Client: What chemical problem does this site on the Sphingobacterium YopX family protein pose?

Consultant: Its strands expose aromatic and aliphatic side chains, bordered by charged groups and polar loops. A binder has to cover the greasy part without burying polar atoms that have no partner. Every structure and binding outcome here is computed, not measured.

Client: The target sequence is: MNKVKKPPVRQAKYRGFTIDTKKWVYGVPYFLNIEEDEPEDCVYKACIITGADWDGTCGFMSPDNNCFIEVIPETVGQFTGNLTKAGTEIYDGDKLQQSKDCYWVVKWSDSKCGWNCYQHVFSQDEDGEYSWKKSDTYPLGHSLNGLLTYNYEVIGNIHEESEVTNG

The starting design, a 70-residue minibinder, is: GLSPRQERLIELLAKEVKRLIGKDVEDVTQEEYNDYYNSADPEDQQNAKAIGIFIEYAKNGYLRRLRRRQ

In silico complex, binder last:
């Protein structure tokens, strides 16, 4: 008889960007299929159930406390389980700043079975125009765990309006 | 008061309960919910918990407020 210790079950933690108040809300996601043809051809709606934890325990619910908050479906992203050295939680799509001219985008990689990061650099094109572009130097990216050895910090997410430090 | 968007979301969730469990949300018993939850594959049990949270919300708040508006 083998005695195999079950690994700790890691509870997923999610967030989504609200449609009405334009901020991140944290909790348990639920996706709804829209059965009618909508004018905007929306296939799904999404909400975040605030106050619930991963094990499904809801916090407080009452007649006057709506904890189901509609969010933009594409912005729903998972907590990676990792923190920056400053203690900031790192989510799917987050931008980790390496320098004022360089950040990394956090994304799940199926091929690596883990969180990976893809470098973006602020560089001048042939016309003299500066822009952020995906780096050709690291086309396969770099593991999130590897980047956590540095003091990189979250400066935003790909689903937010751009506020790059160089303009 | 709930916004029109929030009211629409609640109505859609109530339809979802009817689709998943076969009953109007106000008629779902604890036993029927438990059967639904226990029949779900492990990967769907998080969604089943979300449905349970909604049923409790609807029974204790939304349906009572809706009845008062009529």
């Amino acid at each position: 008889m083998n005695k195999v210790k079950k690994p700790p079950v890691r509870q997923a933690k999610y967030r989504g960007f609200t449609i009405d108040t334009k901020k991140w809300v944290y909790g348990v996601p639920y996706f709804l299929n829209i059965e009618e043809d909508e004018p905007e051809d929306c296939v799904y709606k999404a909400c975040i159930i605030t106050g619930a934890d991963w094990d499904g325990t809801c916090g407080f619910m009452s007649p006057d406390n709506n904890c189901f908050i509609e969010v933009i479906p594409e912005t729903v992203g998972q907590f990676t389980g990792n923190l920056t050295k400053a203690g900031t939680e790192i989510y799917d799509g987050d931008k980790l700043q390496q320098s004022k001219d360089c950040y990394w985008v956090v994304k799940w990689s199926d091929s690596k079975c883990g969180w990976n990061c893809y470098q973006h650099v602020f560089s001048q094109d042939e016309d003299g125009e500066y822009s952020w572009k995906k780096s050709d130097t690291y086309p396969l990216g770099h593991s999130l765990n590897g980047l956590l050895t540095y003091n990189y910090e979250v400066i935003g997410n790909i689903h937010e309006e751009s506020e790059v430090t160089n303009g | 008061g709930l916004s029109p968007r929030q009211e629409r979301l609640i109505e859609l969730l109530a339809k979802e309960v009817k689709r998943l469990i076969g009953k109007d949300v106000e008629d779902v018993t604890q036993e029927e919910y438990n059967d639904y939850y226990n029949s779900a594959d492990p990967e769907d049990q998080q969604n089943a918990k979300a449905i349970g949270i909604f049923i409790e919300y609807a029974k204790n708040g939304y349906l009572r407020r809706l009845r008062r508006r009529q």

What does the binder change Lys49Gln, in helix 3, do?

Consultant: It ranks better and becomes the parent. The lysine lay against target Asp55 and Gly56, hydrogen-bonding to the Asp55 backbone. In a shifted pose, glutamine rests on target Pro7 and Trp54, while binder Leu12 reaches target Leu32. A neutral amide may suit those nonpolar neighbours better.

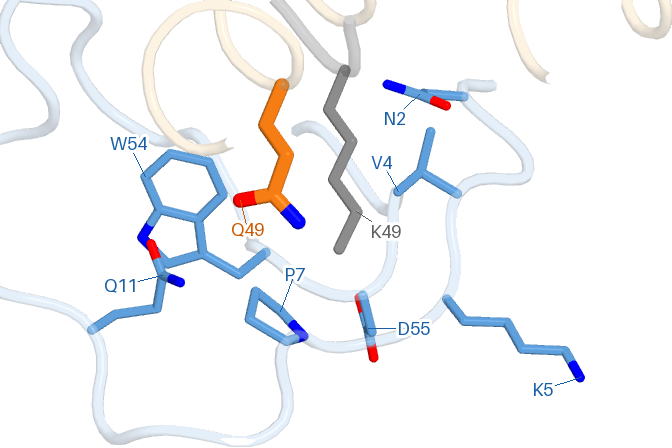
Lys49Gln near target Pro7, Trp54 and Asp55, with the old side chain gray, the new one orange and target residues blue. The close-ups each come from a single predicted structure, whose polar contacts are dashed; only those that persist from model to model count as bonds in the text.

Client: What about Glu56Ala in helix 3 with Leu63Phe in helix 4?

Consultant: The variant ranks far worse, with no reliable binding arrangement. Glu56 only grazed target Asn2 and Leu63 had no steady partner, so the old contacts don't explain this.

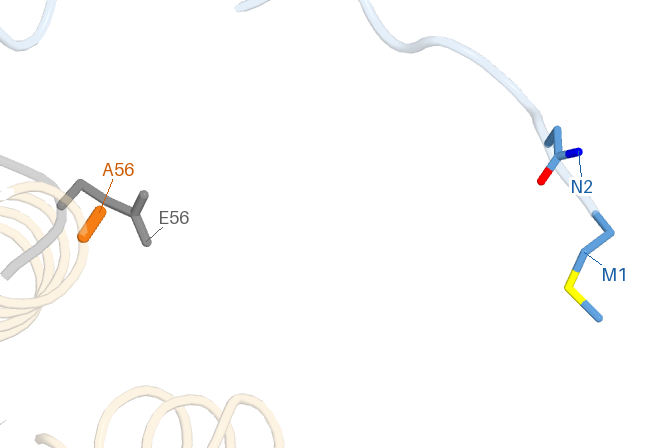
Glu56Ala beside target Met1 and Asn2.

Client: And Gln6Phe, Leu9Val and Lys15Glu, all in helix 1?

Consultant: Binding is predicted to be far weaker, and placement is uncertain. Gln6 hardly touched the target, but Leu9 lay on target Phe68 and Glu70, and Lys15 paired with target Glu36. Shortening the leucine or reversing the charge could each hurt.

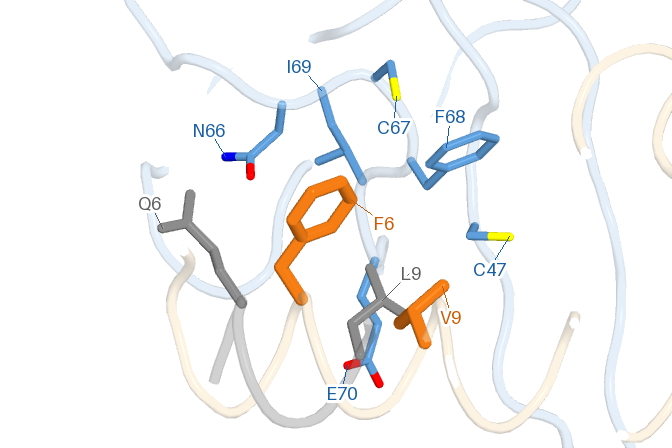
Leu9Val and Gln6Phe near target Cys47, Asn66, Phe68 and Glu70.

Client: How do Glu56Ala, Tyr57Ala and Leu63Phe fare together?

Consultant: The modelled interface improves greatly, making this the parent. Tyr57 covered target Met61 and Phe68. Now the pose shifts, and binder Ala57, Tyr62 and Phe63 all meet Phe68, with Tyr62 also hydrogen-bonding to the backbone of target Asn65 and Cys67. Ala56 has no lasting contact. Only Tyr57Ala separates this from the earlier pair, so removing that ring probably makes room for helix 4.

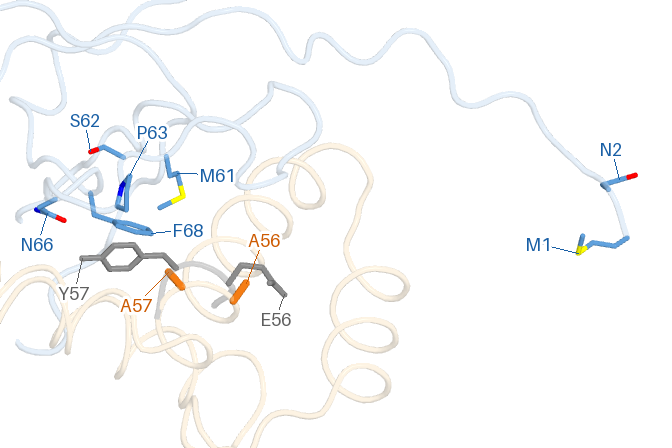
Tyr57Ala and Glu56Ala with target Asn2, Met61 and Phe68.

Client: What happens with Gln6Lys, Gln46Thr and Leu66Val?

Consultant: This is expected to be a much weaker binder, without a dependable pose. Both glutamines only brushed the target, whereas Leu66, in helix 4, rested on target Asn65 and Asn66. Valine may fall short there, though the changes can't be separated.

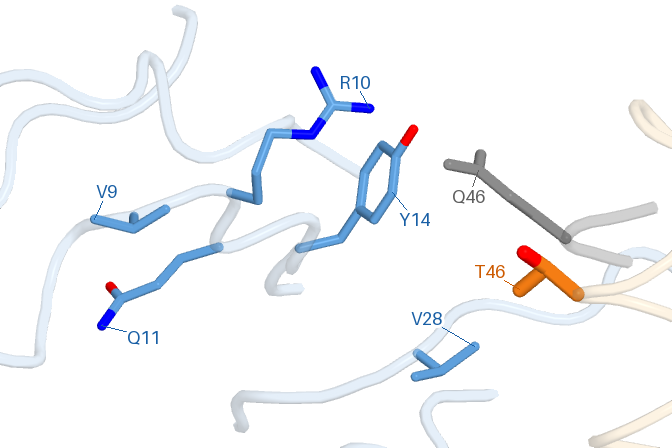
Gln46Thr near target Arg10 and Tyr14.

Client: And Ala50Gly with Ile51Leu, in helix 3?

Consultant: The pair outperforms in silico and is carried forward. Both old residues lay against target Tyr30; leucine still does, while glycine just skims it. Binder Gln46 now reaches target Phe31, and binder Asn47 hydrogen-bonds to its backbone. In helix 1, Leu12 gains target Val43 and Leu13 loses target Leu32. Perhaps dropping a methyl lets helix 3 settle closer, but neither change is isolated.

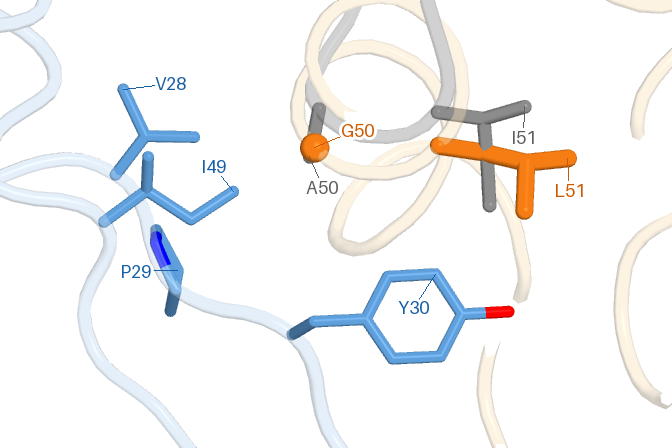
Ala50Gly and Ile51Leu beside target Val28, Pro29, Tyr30 and Ile49.

Client: What of Glu16Phe, Tyr62Val and Arg69Asn?

Consultant: They rank far worse, leaving no convincing complex. Glu16 hydrogen-bonded to target Tyr30, Arg69 in the tail touched target Asp64, and Tyr62 lay on target Phe60, Pro63 and Phe68. Valine can supply neither that broad ring nor its hydroxyl, one plausible cause.

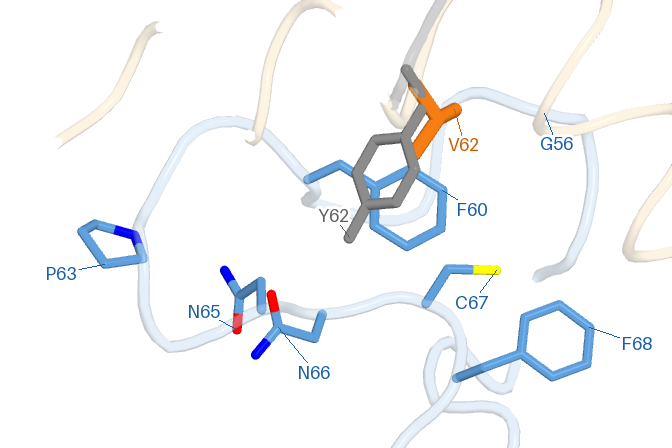
Tyr62Val among target Phe60, Pro63, Asn65, Cys67 and Phe68.

Client: Does Gln30Glu, in helix 2, matter?

Consultant: It ranks about the same, so the parent stays. Glutamine had no steady partner and glutamate only grazes target Lys3, probably too peripheral for the charge to count.

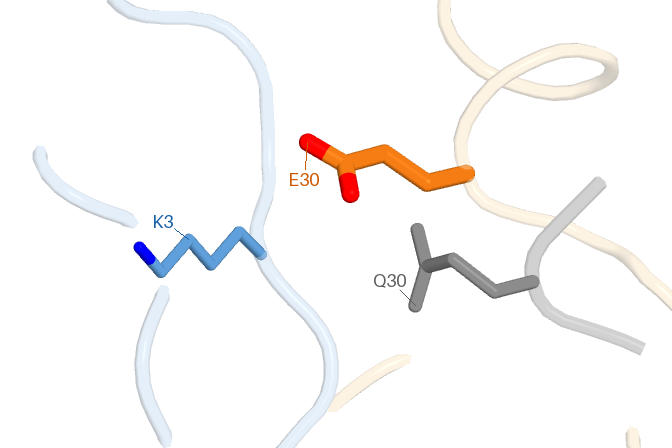
Gln30Glu near target Lys3.

Client: How about Asn47Gln, Ile53Phe and Arg69Gln?

Consultant: The modelled interface deteriorates. Gln47 keeps the asparagine's contacts, and Gln69 trades target Asp64 for a backbone hydrogen bond to target Pro63. Ile53 nestled among target Val28, Ile49, Cys58, Phe60 and Phe68; phenylalanine loses Cys58 and Phe68 and reaches target Ala52 and Asp53 instead. The ring may fit that hydrophobic cluster poorly.

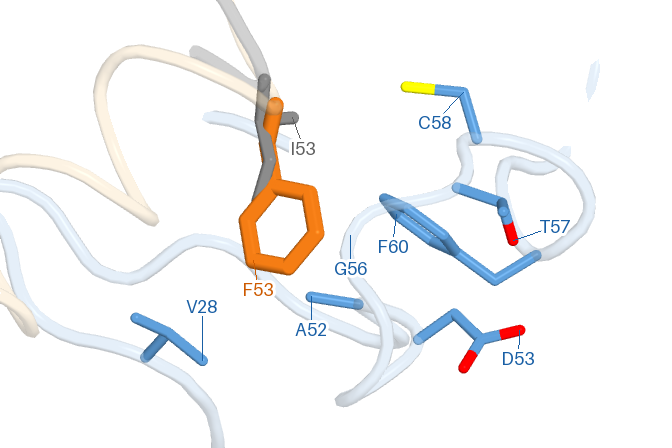
Ile53Phe with target Val28, Ala52, Asp53, Cys58 and Phe60.

Client: And Arg65Tyr with Arg69Ser?

Consultant: That variant underperforms in silico. Neither residue at position 65 holds a contact, and serine gives up the arginine's contact with target Asp64. The pose shifts, costing binder Tyr62 its bond to target Cys67. A long, positive side chain may help beside that aspartate.

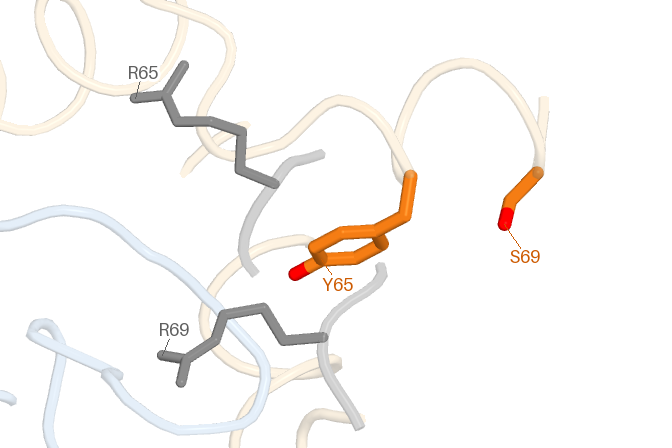
Arg69Ser and Arg65Tyr, with the old binder laid onto the new pose and no target residue close enough to draw.

Client: What do Arg5Lys, Leu51Lys and Phe54Glu do?

Consultant: They are predicted to bind much more weakly, with no trustworthy placement. Arg5 formed a salt bridge with target Asp20, which lysine might preserve. Leu51 and Phe54 covered target Tyr30 and Phe68, so putting charges against those rings seems the likelier problem.

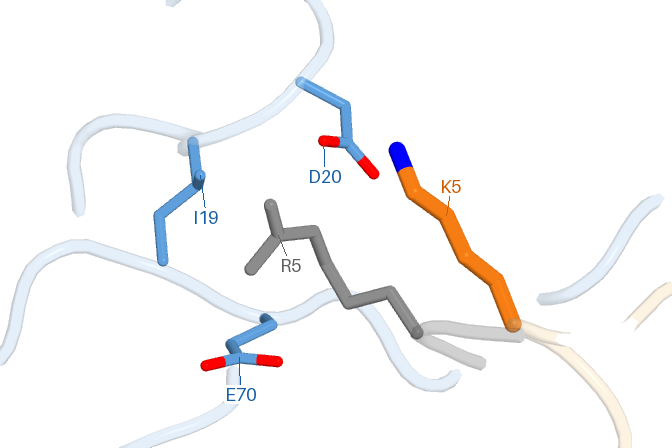
Arg5Lys near target Ile19, Asp20 and Glu70, with the variant laid onto the earlier design's pose.

Client: And Phe54Met with Ala57His?

Consultant: It ranks worse. Methionine keeps the contact with target Phe68 and adds target Ile49. Ala57 sat against target Phe60 and Phe68, whereas histidine only brushes target Gly59, Met61 and Cys67, and binder Tyr62 loses Phe68. A ring at 57 may crowd this spot, although methionine could contribute.

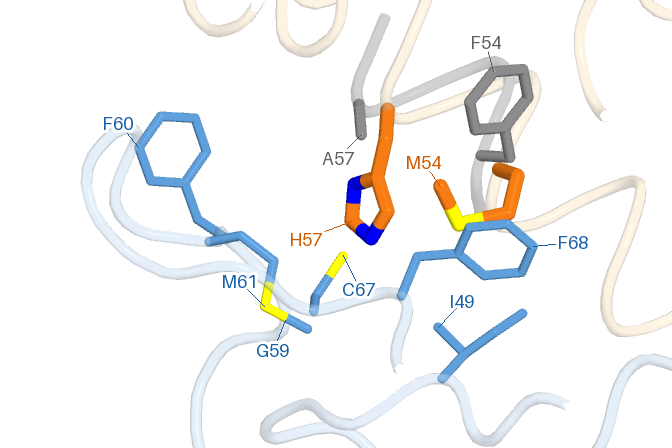
Ala57His and Phe54Met around target Ile49, Phe60, Met61 and Phe68.

Client: What about Leu66Lys?

Consultant: The modelled interface deteriorates sharply. Lysine leaves target Asn65 and Asn66 for Pro63. Binder Ala57 loses both target phenylalanines, and binder Tyr62 its bond to target Cys67. This single change suggests that leucine helps seat helix 4, even against a polar loop.

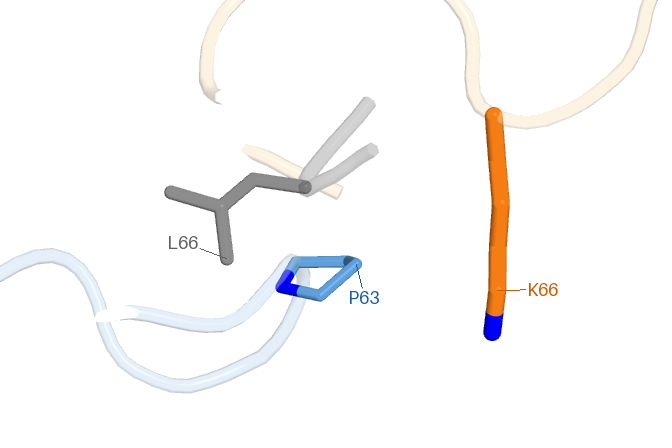
Leu66Lys beside target Pro63, with the old binder laid onto the new pose.

Client: And Glu16Gln, in helix 1?

Consultant: Predicted binding is essentially unchanged, and the parent stays. Glutamine loses the hydrogen bond to target Tyr30 but keeps target Leu32 and adds Ile34. Neither the charge nor that bond appears essential.

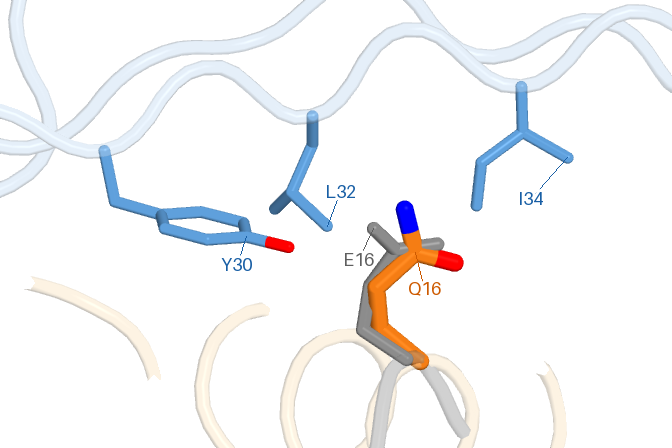
Glu16Gln with target Tyr30, Leu32 and Ile34.

Client: How do Ile53Glu, Arg65Lys and Leu66Trp compare?

Consultant: They underperform badly in silico. In a shifted pose, Glu53 forms a salt bridge with target Lys6 but abandons most of isoleucine's hydrophobic partners. Trp66 loses leucine's hold on the loop, and position 65 still has no partner. The new ion pair apparently can't repay the lost packing.

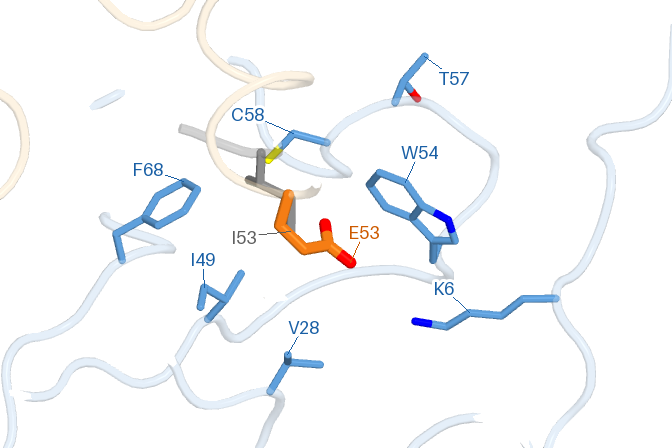
Ile53Glu with target Lys6, Val28, Ile49, Trp54 and Phe68.

Client: What about Leu9Met, Phe54Lys and Leu66Phe?

Consultant: This is expected to be a far weaker binder, and its position is unresolved. Leu9 and Phe54 both lay on target Phe68, and Leu66 on the neighbouring asparagines. A charge beside Phe68 or a bulkier residue at 66 could be responsible.

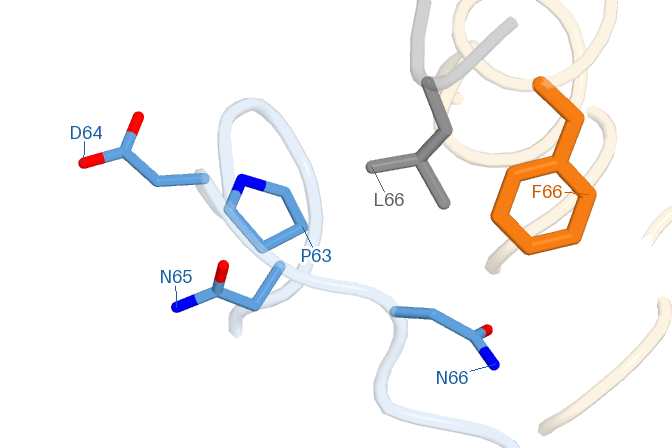
Leu66Phe near target Pro63, Asp64, Asn65 and Asn66, with the variant laid onto the earlier design's pose.

Client: And Glu16Asn with Tyr62Phe?

Consultant: The pair is predicted to bind more weakly. Asparagine retains the hydrogen bond to target Tyr30. Phe62 loses both of tyrosine's backbone hydrogen bonds and moves from target Phe60, Pro63 and Phe68 to Met61 and Asn66. The missing hydroxyl is the likelier cause, though it isn't isolated.

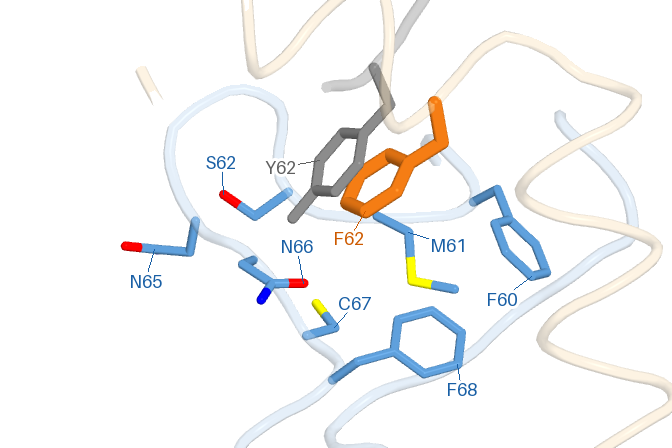
Tyr62Phe among target Phe60, Met61, Asn65, Asn66, Cys67 and Phe68.

Client: Which design is best overall?

Consultant: The parent carrying Lys49Gln, Ala50Gly, Ile51Leu, Glu56Ala, Tyr57Ala and Leu63Phe. It ranks far better than the start, with a confidently predicted interface.

Its sequence is: GLSPRQERLIELLAKEVKRLIGKDVEDVTQEEYNDYYNSADPEDQQNAQGLGIFIAAAKNGYFRRLRRRQ

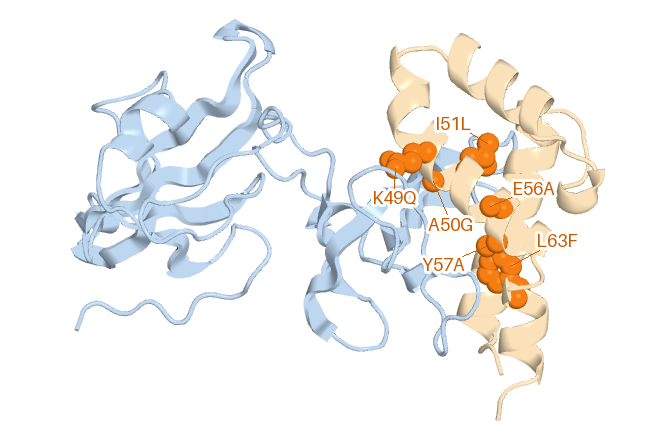
The final complex, with the target pale blue, the binder pale orange and side chains that differ from the start as orange spheres.

Client: So what does this target want from a binder?

Consultant: The predictions favor hydrophobic cover for target Phe68 from binder Leu9, Ile53, Phe54 and Phe63, with a small Ala57 leaving room for Tyr62 and its hydrogen bonds to the target loop. Leucine suits position 66 against that loop. Around target Tyr30, they favor Gly50 paired with Leu51, and Asn47 bonding to the target Phe31 backbone. Binder position 49 prefers glutamine to lysine, position 16 accepts glutamate or glutamine, and the best design keeps Arg5 and Arg69 beside target aspartates.

Avoid lysine at 66. Less certainly, since they came with other changes, avoid charges at 51, 53 and 54, rings at 53, 57 and 66, and removing the Tyr62 hydroxyl.